Mutating a minibinder against a TnsA endonuclease C-terminal domain-containing protein

The target is a bacterial TnsA endonuclease C-terminal domain-containing protein.

Target sequence: KKKLAEDWDKLKPKFRAAHRYAADKGWKFKIISETRLYDQYWENINFLKKFRRSHIDAVDQQLLLDTLQKLGQSTINQLPAHLFKDKTNVLKGIHQVWALVAKRMIACDLYCPLTAETVIWVNQNDAFVRNI

Starting binder sequence: YELSEEERKYFAAMGNPTFELFVEFLEERKKRKKKGKDKETEKEEEEEEEMIKFLVPQFQFMFKNKQKRQARRAAAQ

Structure prediction before any mutation:
């Protein structure tokens, strides 16, 4: 993993050279789009790191996951609002949903900007959840 | 709060229900502190500070993401 980061630094000049060459062949849009997705992915991961160690109430966790499974999908802001009436509990629920995303129990598209309207679903790969 | 004026105006104009709840929570908290109402414990204040600590970066991150999207759209035109 540290080796990957070092390889990235070495790739910057090659990436710039490929970008110049690609501009003449219509590849400019593809290279720029991939760079933006990679940057967004890492920004989302860095954001989620803040929630990795957050406390999640065991009862709330089960309610959130069971409800999301029944719905199929929801959004960050809609799921807690569906379950909780109280303002503070809804806000705590939103914090806990992000923590569940960080713990990989809830899945979302990490290549899109994360917002309160981010679509979420229960992580469908049990092997990832259990192995981690 | 740590949200900037620009950030607050953006979310208010958007009508985001989660932001509305958060602002209401912050206003109620501010009123309690001004009136000197008793807090039950330092633990309750710590829990409120914890929630604010995680939710403010969430709104800041969402604002930053929205600005990036708008800039990309403008550049594409």
């Amino acid at each position: 993993k540290k080796k990957l980061a070092e390889d990235w630094d070495k790739l910057k000049p090659k990436f710039r050279a490929a970008h110049r060459y690609a501009a003449d062949k219509g590849w400019k849009f593809k290279i720029i789009s991939e760079t933006r997705l990679y940057d967004q992915y890492w920004e989302n991961i860095n954001f989620l790191k803040k929630f990795r160690r957050s406390h999640i109430d065991a009862v709330d966790q089960q309610l959130l996951l069971d409800t999301l499974q029944k719905l199929g999908q929801s959004t960050i802001n809609q799921l807690p609002a569906h379950l909780f009436k109280d303002k503070t509990n809804v806000l705590k629920g939103i914090h806990q949903v992000w923590a569940l995303v960080a713990k990989r129990m809830i899945a979302c598209d990490l290549y899109c900007p994360l917002t309160a309207e981010t679509v979420i679903w229960v992580n469908q790969n049990d092997a990832f959840v259990r192995n981690i | 709060y740590e949200l900037s004026e620009e950030e607050r105006k953006y979310f208010a104009a958007m009508g985001n229900p989660t932001f509305e709840l958060f602002v209401e929570f912050l206003e109620e908290r501010k009123k309690r502190k001004k009136k000197g109402k008793d807090k039950e414990t330092e633990k309750e204040e710590e829990e409120e500070e914890e929630m604010i600590k995680f939710l403010v970066p969430q709104f800041q991150f969402m604002f930053k993401n929205k600005q990036k999207r708008q800039a990309r759209r403008a550049a594409a035109q």

Every structure and outcome here is computed, with effects drawn from comparing predicted interfaces rather than from measurement.

1. Q: Do the binder mutations K68R and R72I leave predicted binding unchanged? A: No, it goes down, and the starting design remains the baseline. In the binder's third helix, Lys68 forms a salt bridge with target Glu43, while Arg72 rests against the similarly charged target Arg36. Arginine keeps the charge at 68 and isoleucine removes it at 72, which sounds harmless. However, the variant cannot be placed reliably on the target, so contacts offer no explanation.

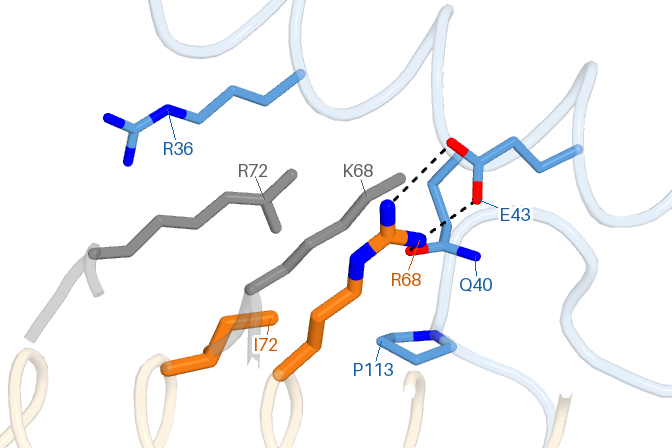
K68R and R72I near target Arg36, Gln40, Glu43 and Pro113, with old side chains in gray, new ones in orange and target residues in blue. Only one of the repeated predictions is pictured each time, with dashes for its possible hydrogen bonds; only those that persist from model to model count as bonds in the text.

2. Q: Were the binder to carry F25Y and L55I, how would it fare? A: Likely worse than the baseline. Phe25 in helix 2 and Leu55 in helix 3 both press against target Leu91. An added hydroxyl or a branch nearer the backbone could disturb this nonpolar fit, though the variant's position is too uncertain to tell.

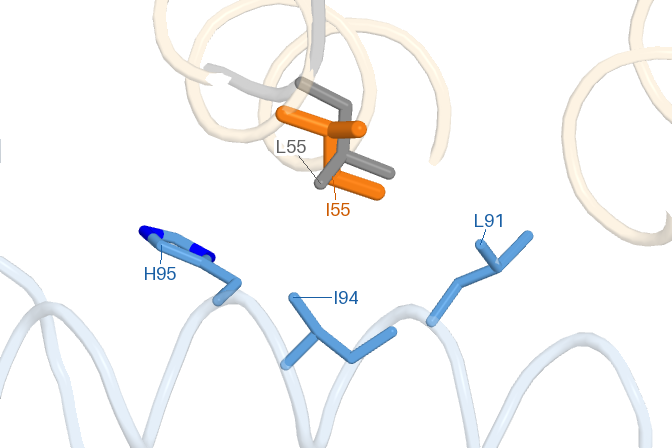
L55I, overlaid on the baseline pose, beside target Leu91, Ile94 and His95.

3. Q: If I introduce P17I and F25R, what happens to binding? A: It is predicted to decrease, and no dependable binding arrangement emerges. Binder Pro17, in helix 2, only grazes target Asn77, whereas Phe25 lies against target Leu91. Putting a charge beside that leucine is the more obvious suspect, but the mutations are not tested separately.

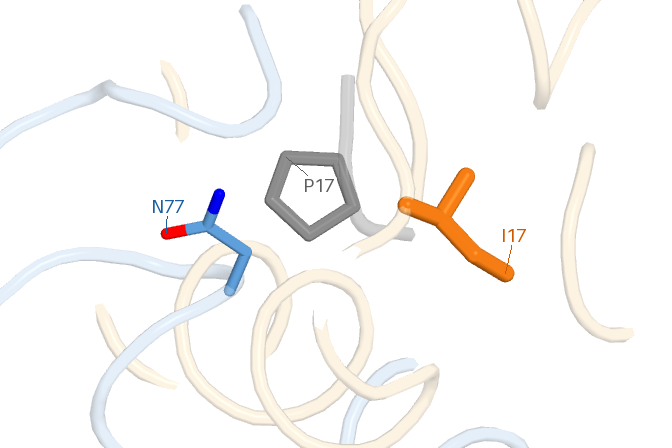
P17I, overlaid on the baseline pose, near target Asn77.

4. Q: What verdict would you give F61L with R72H? A: Unfavorable; modelled binding goes down. The ring of binder Phe61, in helix 3, spans target Glu43, Asn44, Phe47 and Leu114, and leucine may cover that surface less well. Histidine would ease the charge conflict with target Arg36, but with the variant's placement unresolved, neither effect can be checked.

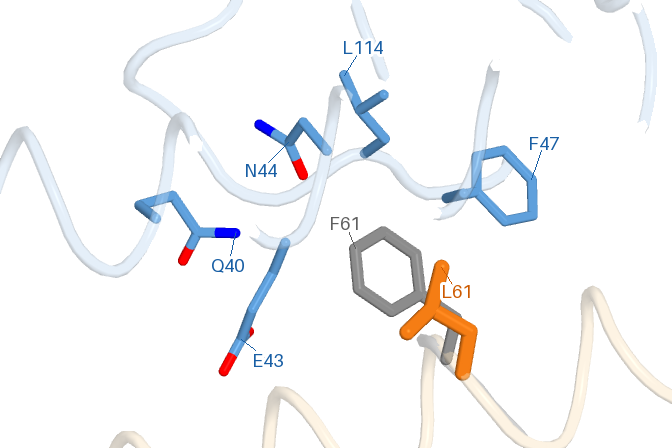
F61L among target Gln40, Glu43, Asn44, Phe47 and Leu114.

5. Q: Is predicted binding gained or reduced with K68Y and R72Y? A: Reduced. Tyrosine at binder position 68 cannot keep the salt bridge to target Glu43, a loss that may outweigh any relief from removing the charge near target Arg36. The new contacts are too uncertain to confirm this.

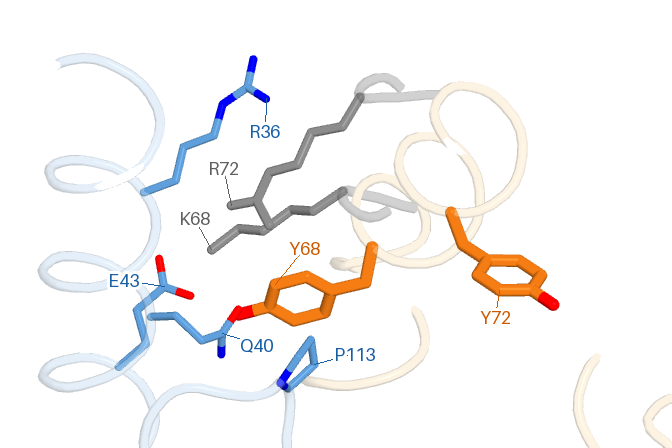
K68Y and R72Y, overlaid on the baseline pose, near target Arg36, Gln40, Glu43 and Pro113.

6. Q: Do F61E and N65F compromise binding relative to the baseline? A: Yes, they are predicted to, and the variant finds no clear seat. Binder Asn65, in helix 3, hydrogen-bonds to target Gln40 and the backbone of target Leu114, which a phenylalanine side chain cannot do. Glu61 also puts a negative charge where a ring lay against target Glu43. Either could be costly.

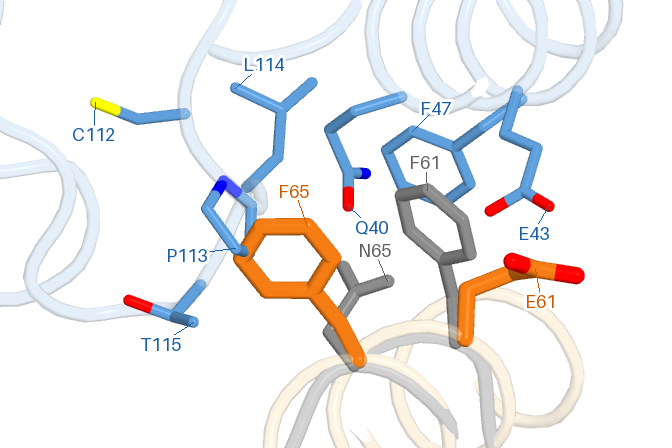
F61E and N65F, overlaid on the baseline pose, near target Gln40, Glu43, Phe47 and the stretch from Cys112 to Thr115.

7. Q: Does modelled binding stay the same with L55V and P57G? A: No, it falls. Binder Leu55 reaches target Leu91, while Pro57, also in helix 3, merely brushes target Phe47. Valine shortens the reach and glycine favors a flexible backbone. Both are plausible costs, though there is no trustworthy complex to inspect.

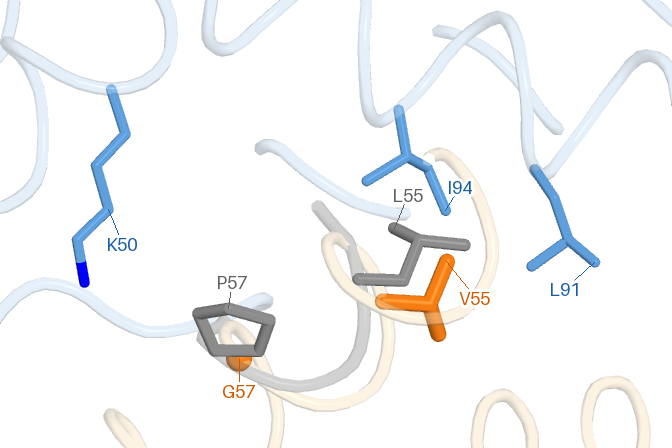
L55V and P57G, overlaid on the baseline pose, near target Lys50, Leu91 and Ile94.

8. Q: How would a binder carrying M51F and L55I compare with the baseline? A: Likely worse, and its placement is uncertain. Met51 and Leu55, a turn apart in binder helix 3, share target Leu91. Both replacements remain hydrophobic, so shape may matter here as well as chemistry.

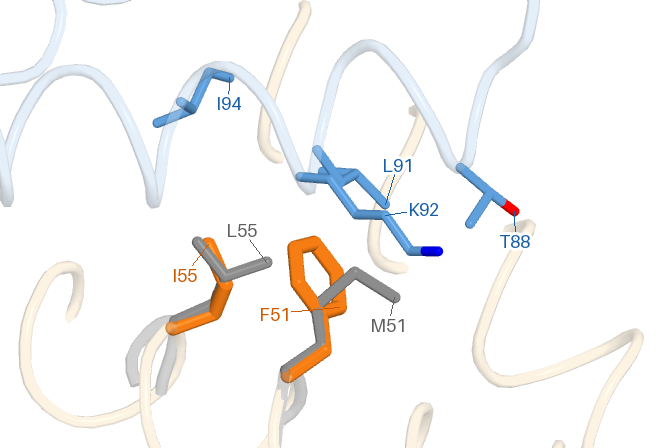
M51F and L55I, overlaid on the baseline pose, beside target Thr88, Leu91, Lys92 and Ile94.

9. Q: Suppose I introduce F54Y and F61N. What happens to binding? A: It is expected to decrease. Binder Phe54, in helix 3, nestles against target Lys50, Phe51 and His95, and tyrosine keeps its ring. Asparagine at 61 gives up the ring facing target Phe47, perhaps the greater disruption, although the prediction settles on no firm arrangement.

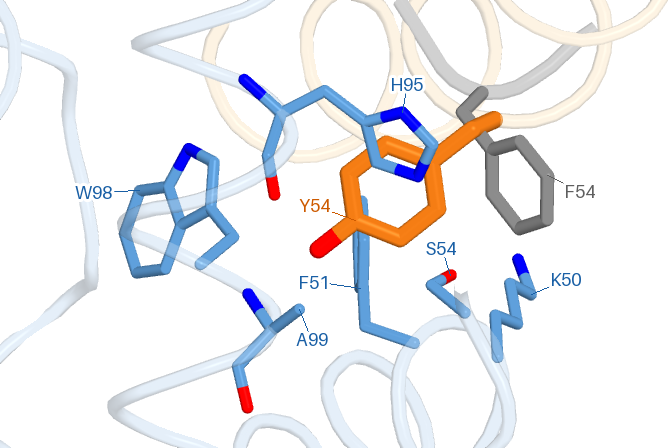
F54Y, overlaid on the baseline pose, near target Lys50, Phe51, Ser54, His95, Trp98 and Ala99.

10. Q: What is the verdict on F25I with Q58P? A: Unfavorable; predicted binding drops. Binder Gln58 lies against target Phe47 and Trp98 and hydrogen-bonds to the latter. Proline cannot supply that side-chain bond and may bend helix 3, while Ile25 removes a ring from target Leu91. With no reliable placement, the blame cannot be divided.

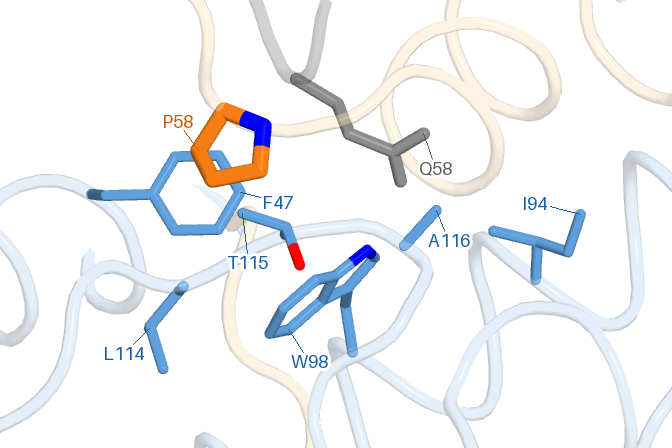
Q58P, overlaid on the baseline pose, near target Phe47, Ile94, Trp98 and Leu114 to Ala116.

11. Q: Do P17V and R72K raise or reduce predicted binding? A: They reduce it, leaving the variant's position in doubt. Binder Pro17 has only a glancing contact with target Asn77, and Lys72 preserves the positive charge that faces target Arg36. These contacts do not explain the decline.

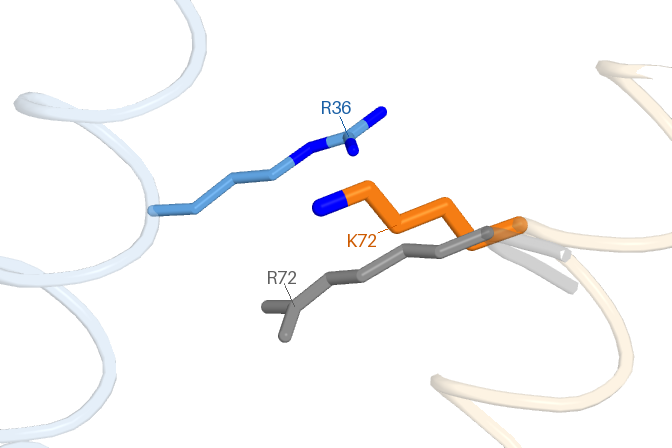
R72K, overlaid on the baseline pose, beside target Arg36.

12. Q: Is binding compromised by F61H and K64Y? A: Yes, according to the prediction. Binder Lys64, in helix 3, hardly reaches target Glu43, so little direct contact is at stake there. His61 offers a smaller, more polar ring that may suit target Phe47 less well, but the complex is too uncertain to show this.

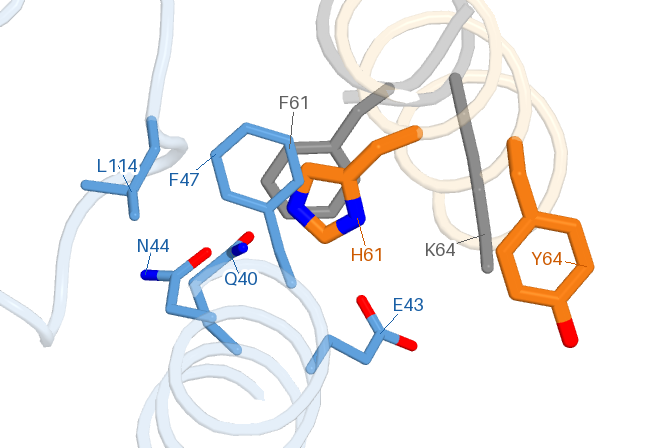
F61H and K64Y near target Gln40, Glu43, Asn44, Phe47 and Leu114.

13. Q: Do P57I and N65Q leave predicted binding unchanged? A: No, it rises sharply, and this variant becomes the baseline. Binder Ile57 now sits firmly against target Phe47, which proline only skimmed, and replacing proline may also steady helix 3. The longer Gln65 keeps asparagine's hydrogen bonds to target Gln40 and the Leu114 backbone, and its contact with Pro113. Elsewhere, binder Phe25, Leu55 and Lys68 gain packing against target Thr88, Ile94 and Glu43, respectively, while binder Phe61 leaves target Leu114 and binder Met62 leaves target Ala116. Ile57 gives the more visible explanation, but the credit belongs to the pair.

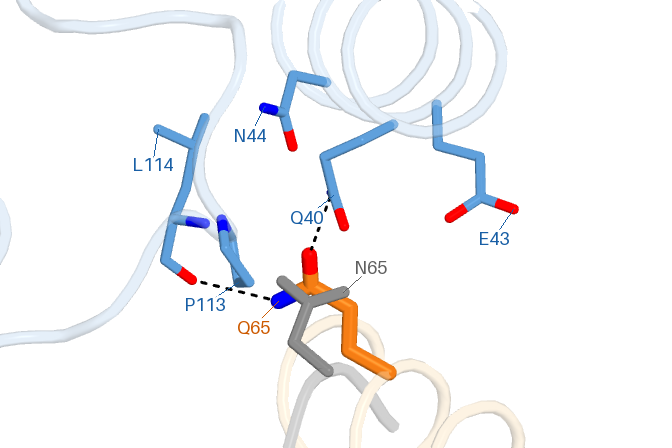
N65Q among target Gln40, Glu43, Asn44, Pro113 and Leu114.

14. Q: Were the new baseline to carry F54Y and F61W, how would it fare? A: Likely worse, so neither mutation is kept. Binder Tyr54 trades packing against target Lys50 for a hydrogen bond to its backbone and reaches target Ser54. Trp61 retains target Glu43 and Phe47, adds Asn44 and hydrogen-bonds to the Leu114 backbone. Meanwhile, binder Gln58 loses target Phe47 and binder Phe25 loses target Thr88, although new contacts appear elsewhere. The larger rings may shift the fit, but the contacts give no clear cause.

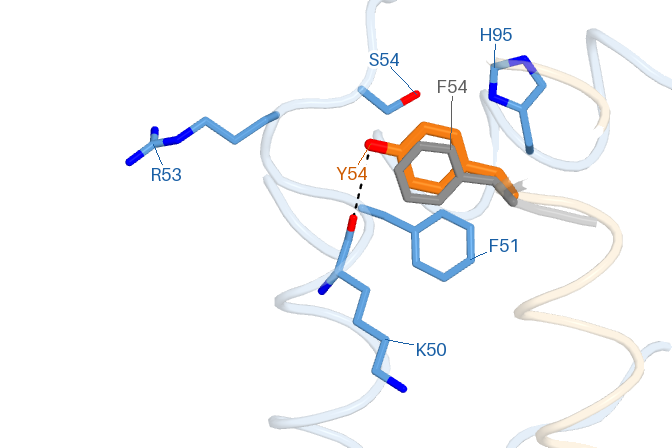
F54Y near target Lys50, Phe51, Arg53, Ser54 and His95.

15. Q: If I introduce F59Y and F61Y, what happens to binding? A: It is predicted to increase, and both mutations join the baseline. Binder Tyr61 keeps the ring against target Glu43 and Phe47 while adding hydrogen bonds to Asn44 and to the backbone of Glu43 and Asn44. Tyrosine seems suited to this partly aromatic, partly polar surface. Position 59, also in helix 3, has no lasting target contact before or after, so Tyr61 is the likelier contributor, though it is not tested alone. Binder Thr18 also gains packing against target Asn77, while binder Leu21 slips off target Leu91.

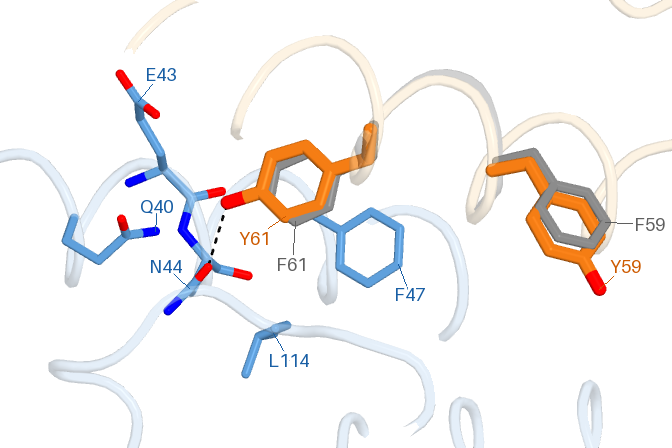
F61Y and F59Y, with target Gln40, Glu43, Asn44, Phe47 and Leu114.

16. Q: What verdict would you give L21M with M62E? A: Strongly unfavorable; modelled binding falls steeply, and the variant has no convincing placement. Leu21, in binder helix 2, lies against target Lys87 and Val90, and Met62, in helix 3, against the target's loop residue Thr115. Burying a glutamate there could be expensive, but the more flexible methionine at 21 may contribute too.

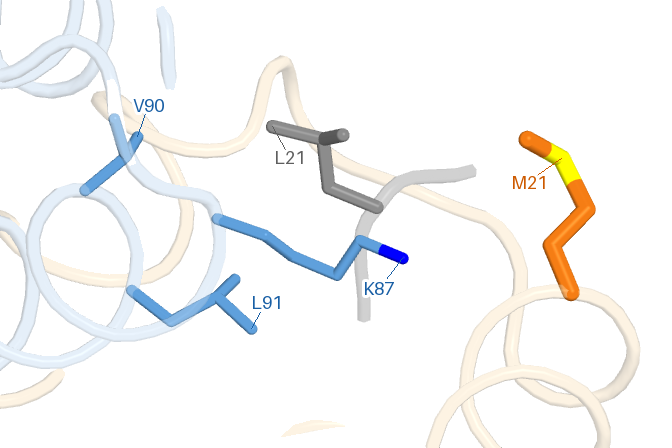
L21M, overlaid on the baseline pose, beside target Lys87, Val90 and Leu91.

17. Q: Is predicted binding gained or reduced with K43E and E47R? A: Neither; it is about the same, and the baseline stands. Both positions lie in binder helix 3 and start without a stable target contact. Glu43 still has none, while Arg47 touches and hydrogen-bonds to target His55. A bond at the exposed edge may add little because water competes for it.

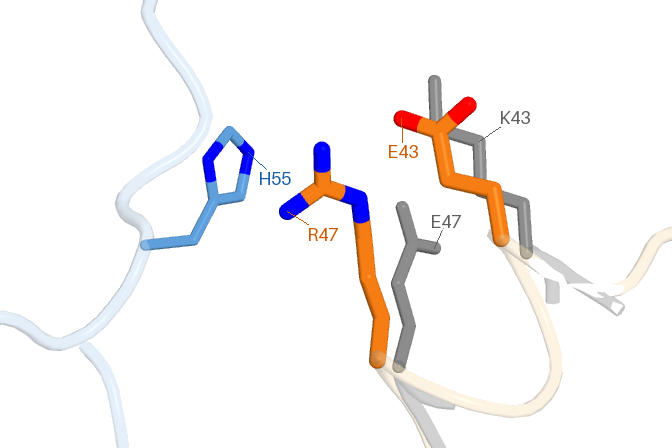
E47R and K43E, with target His55.

18. Q: Do N16D and F54G compromise binding relative to the baseline? A: No, they are predicted roughly to match it, and are not carried forward. In a binder loop, Asp16 loses asparagine's hydrogen bond to target Asn77. Gly54 leaves target Lys50 and only skims Phe51 and His95. Binder Gln58 loses target Phe47, and binder Gln65 loses target Pro113 and the Leu114 backbone. New packing may compensate: binder Glu47, Met51 and Met62 reach target His55, His95 and Ala116, respectively.

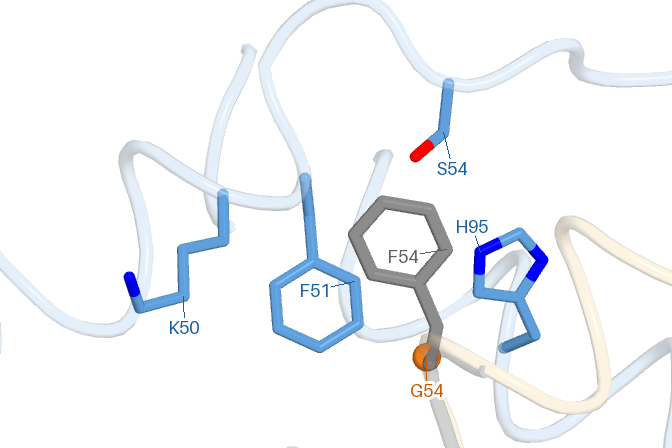
F54G near target Lys50, Phe51, Ser54 and His95.

19. Q: Do T18E and F54G leave predicted binding unchanged? A: Yes, essentially, so the baseline stays. In binder helix 2, Glu18 preserves threonine's hydrogen bond to target Asn77 and its packing against Asn77 and Ile94. Gly54 again gives up the ring's contacts, and binder Met51 again reaches target His95. Binder Glu50 picks up target Ser54 and the His55 backbone, while binder Phe25 loses target Lys87. Neighbors may be making up for the missing ring.

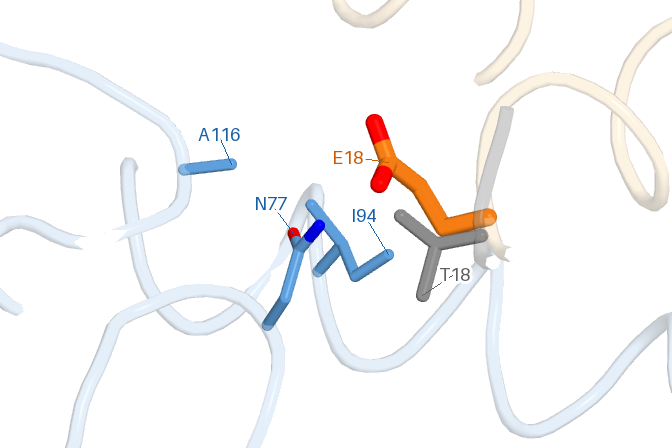
T18E near target Asn77, Ile94 and Ala116.

The best design overall is variant 15, carrying P57I, F59Y, F61Y and N65Q. It is predicted to bind far better than the starting design, with a confidently modelled interface.

Final binder sequence: YELSEEERKYFAAMGNPTFELFVEFLEERKKRKKKGKDKETEKEEEEEEEMIKFLVIQYQYMFKQKQKRQARRAAAQ

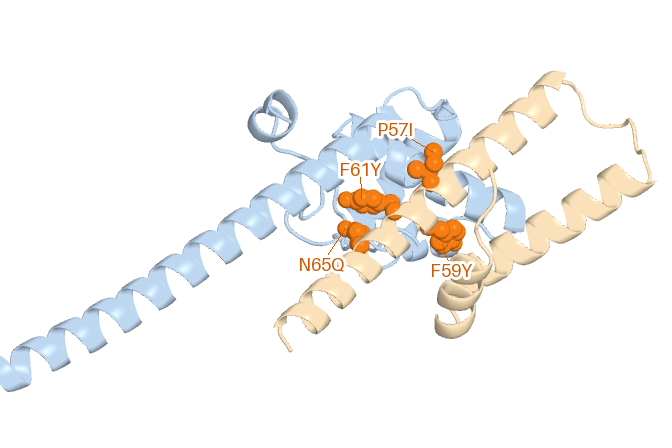
The whole final complex, with the target in pale blue, the binder in pale orange and side chains that differ from the start as orange spheres.

What does this target want from a binder? Since every variant pairs two mutations, preferences at single positions are inferences. The predictions favor hydrophobic cover for the target helix bearing Val90, Leu91 and Ile94, supplied by binder Leu21, Phe22, Phe25, Met51 and Leu55. Beside them, acidic Glu24 and Glu28 pair with target Lys87, and polar Asn16 and Thr18 meet target Asn77.

Along binder helix 3, they favor a nonpolar Ile57 against target Phe47 and Phe51, and a tyrosine at 61 that combines ring packing with hydrogen bonds around target Glu43 and Asn44. Amide side chains suit position 58, by target Trp98, and position 65, by target Gln40 and the Leu114 backbone. Met62 covers target Thr115, and Lys68 supplies a positive charge for target Glu43.

The predictions discourage Tyr, Arg or Ile at 25, branched Ile or Val at 55, Leu, Glu, Asn, His or Trp at 61, and the pairing of L21M with M62E. Binder Phe54 appears dispensable despite its contacts, although both variants with tyrosine there do worse. No variant replacing Arg72 helps, despite the like charge nearby, and reaching target His55 brings no predicted gain. The changes to favor are those that keep the hydrophobic cover intact and complete the fit around target Phe47.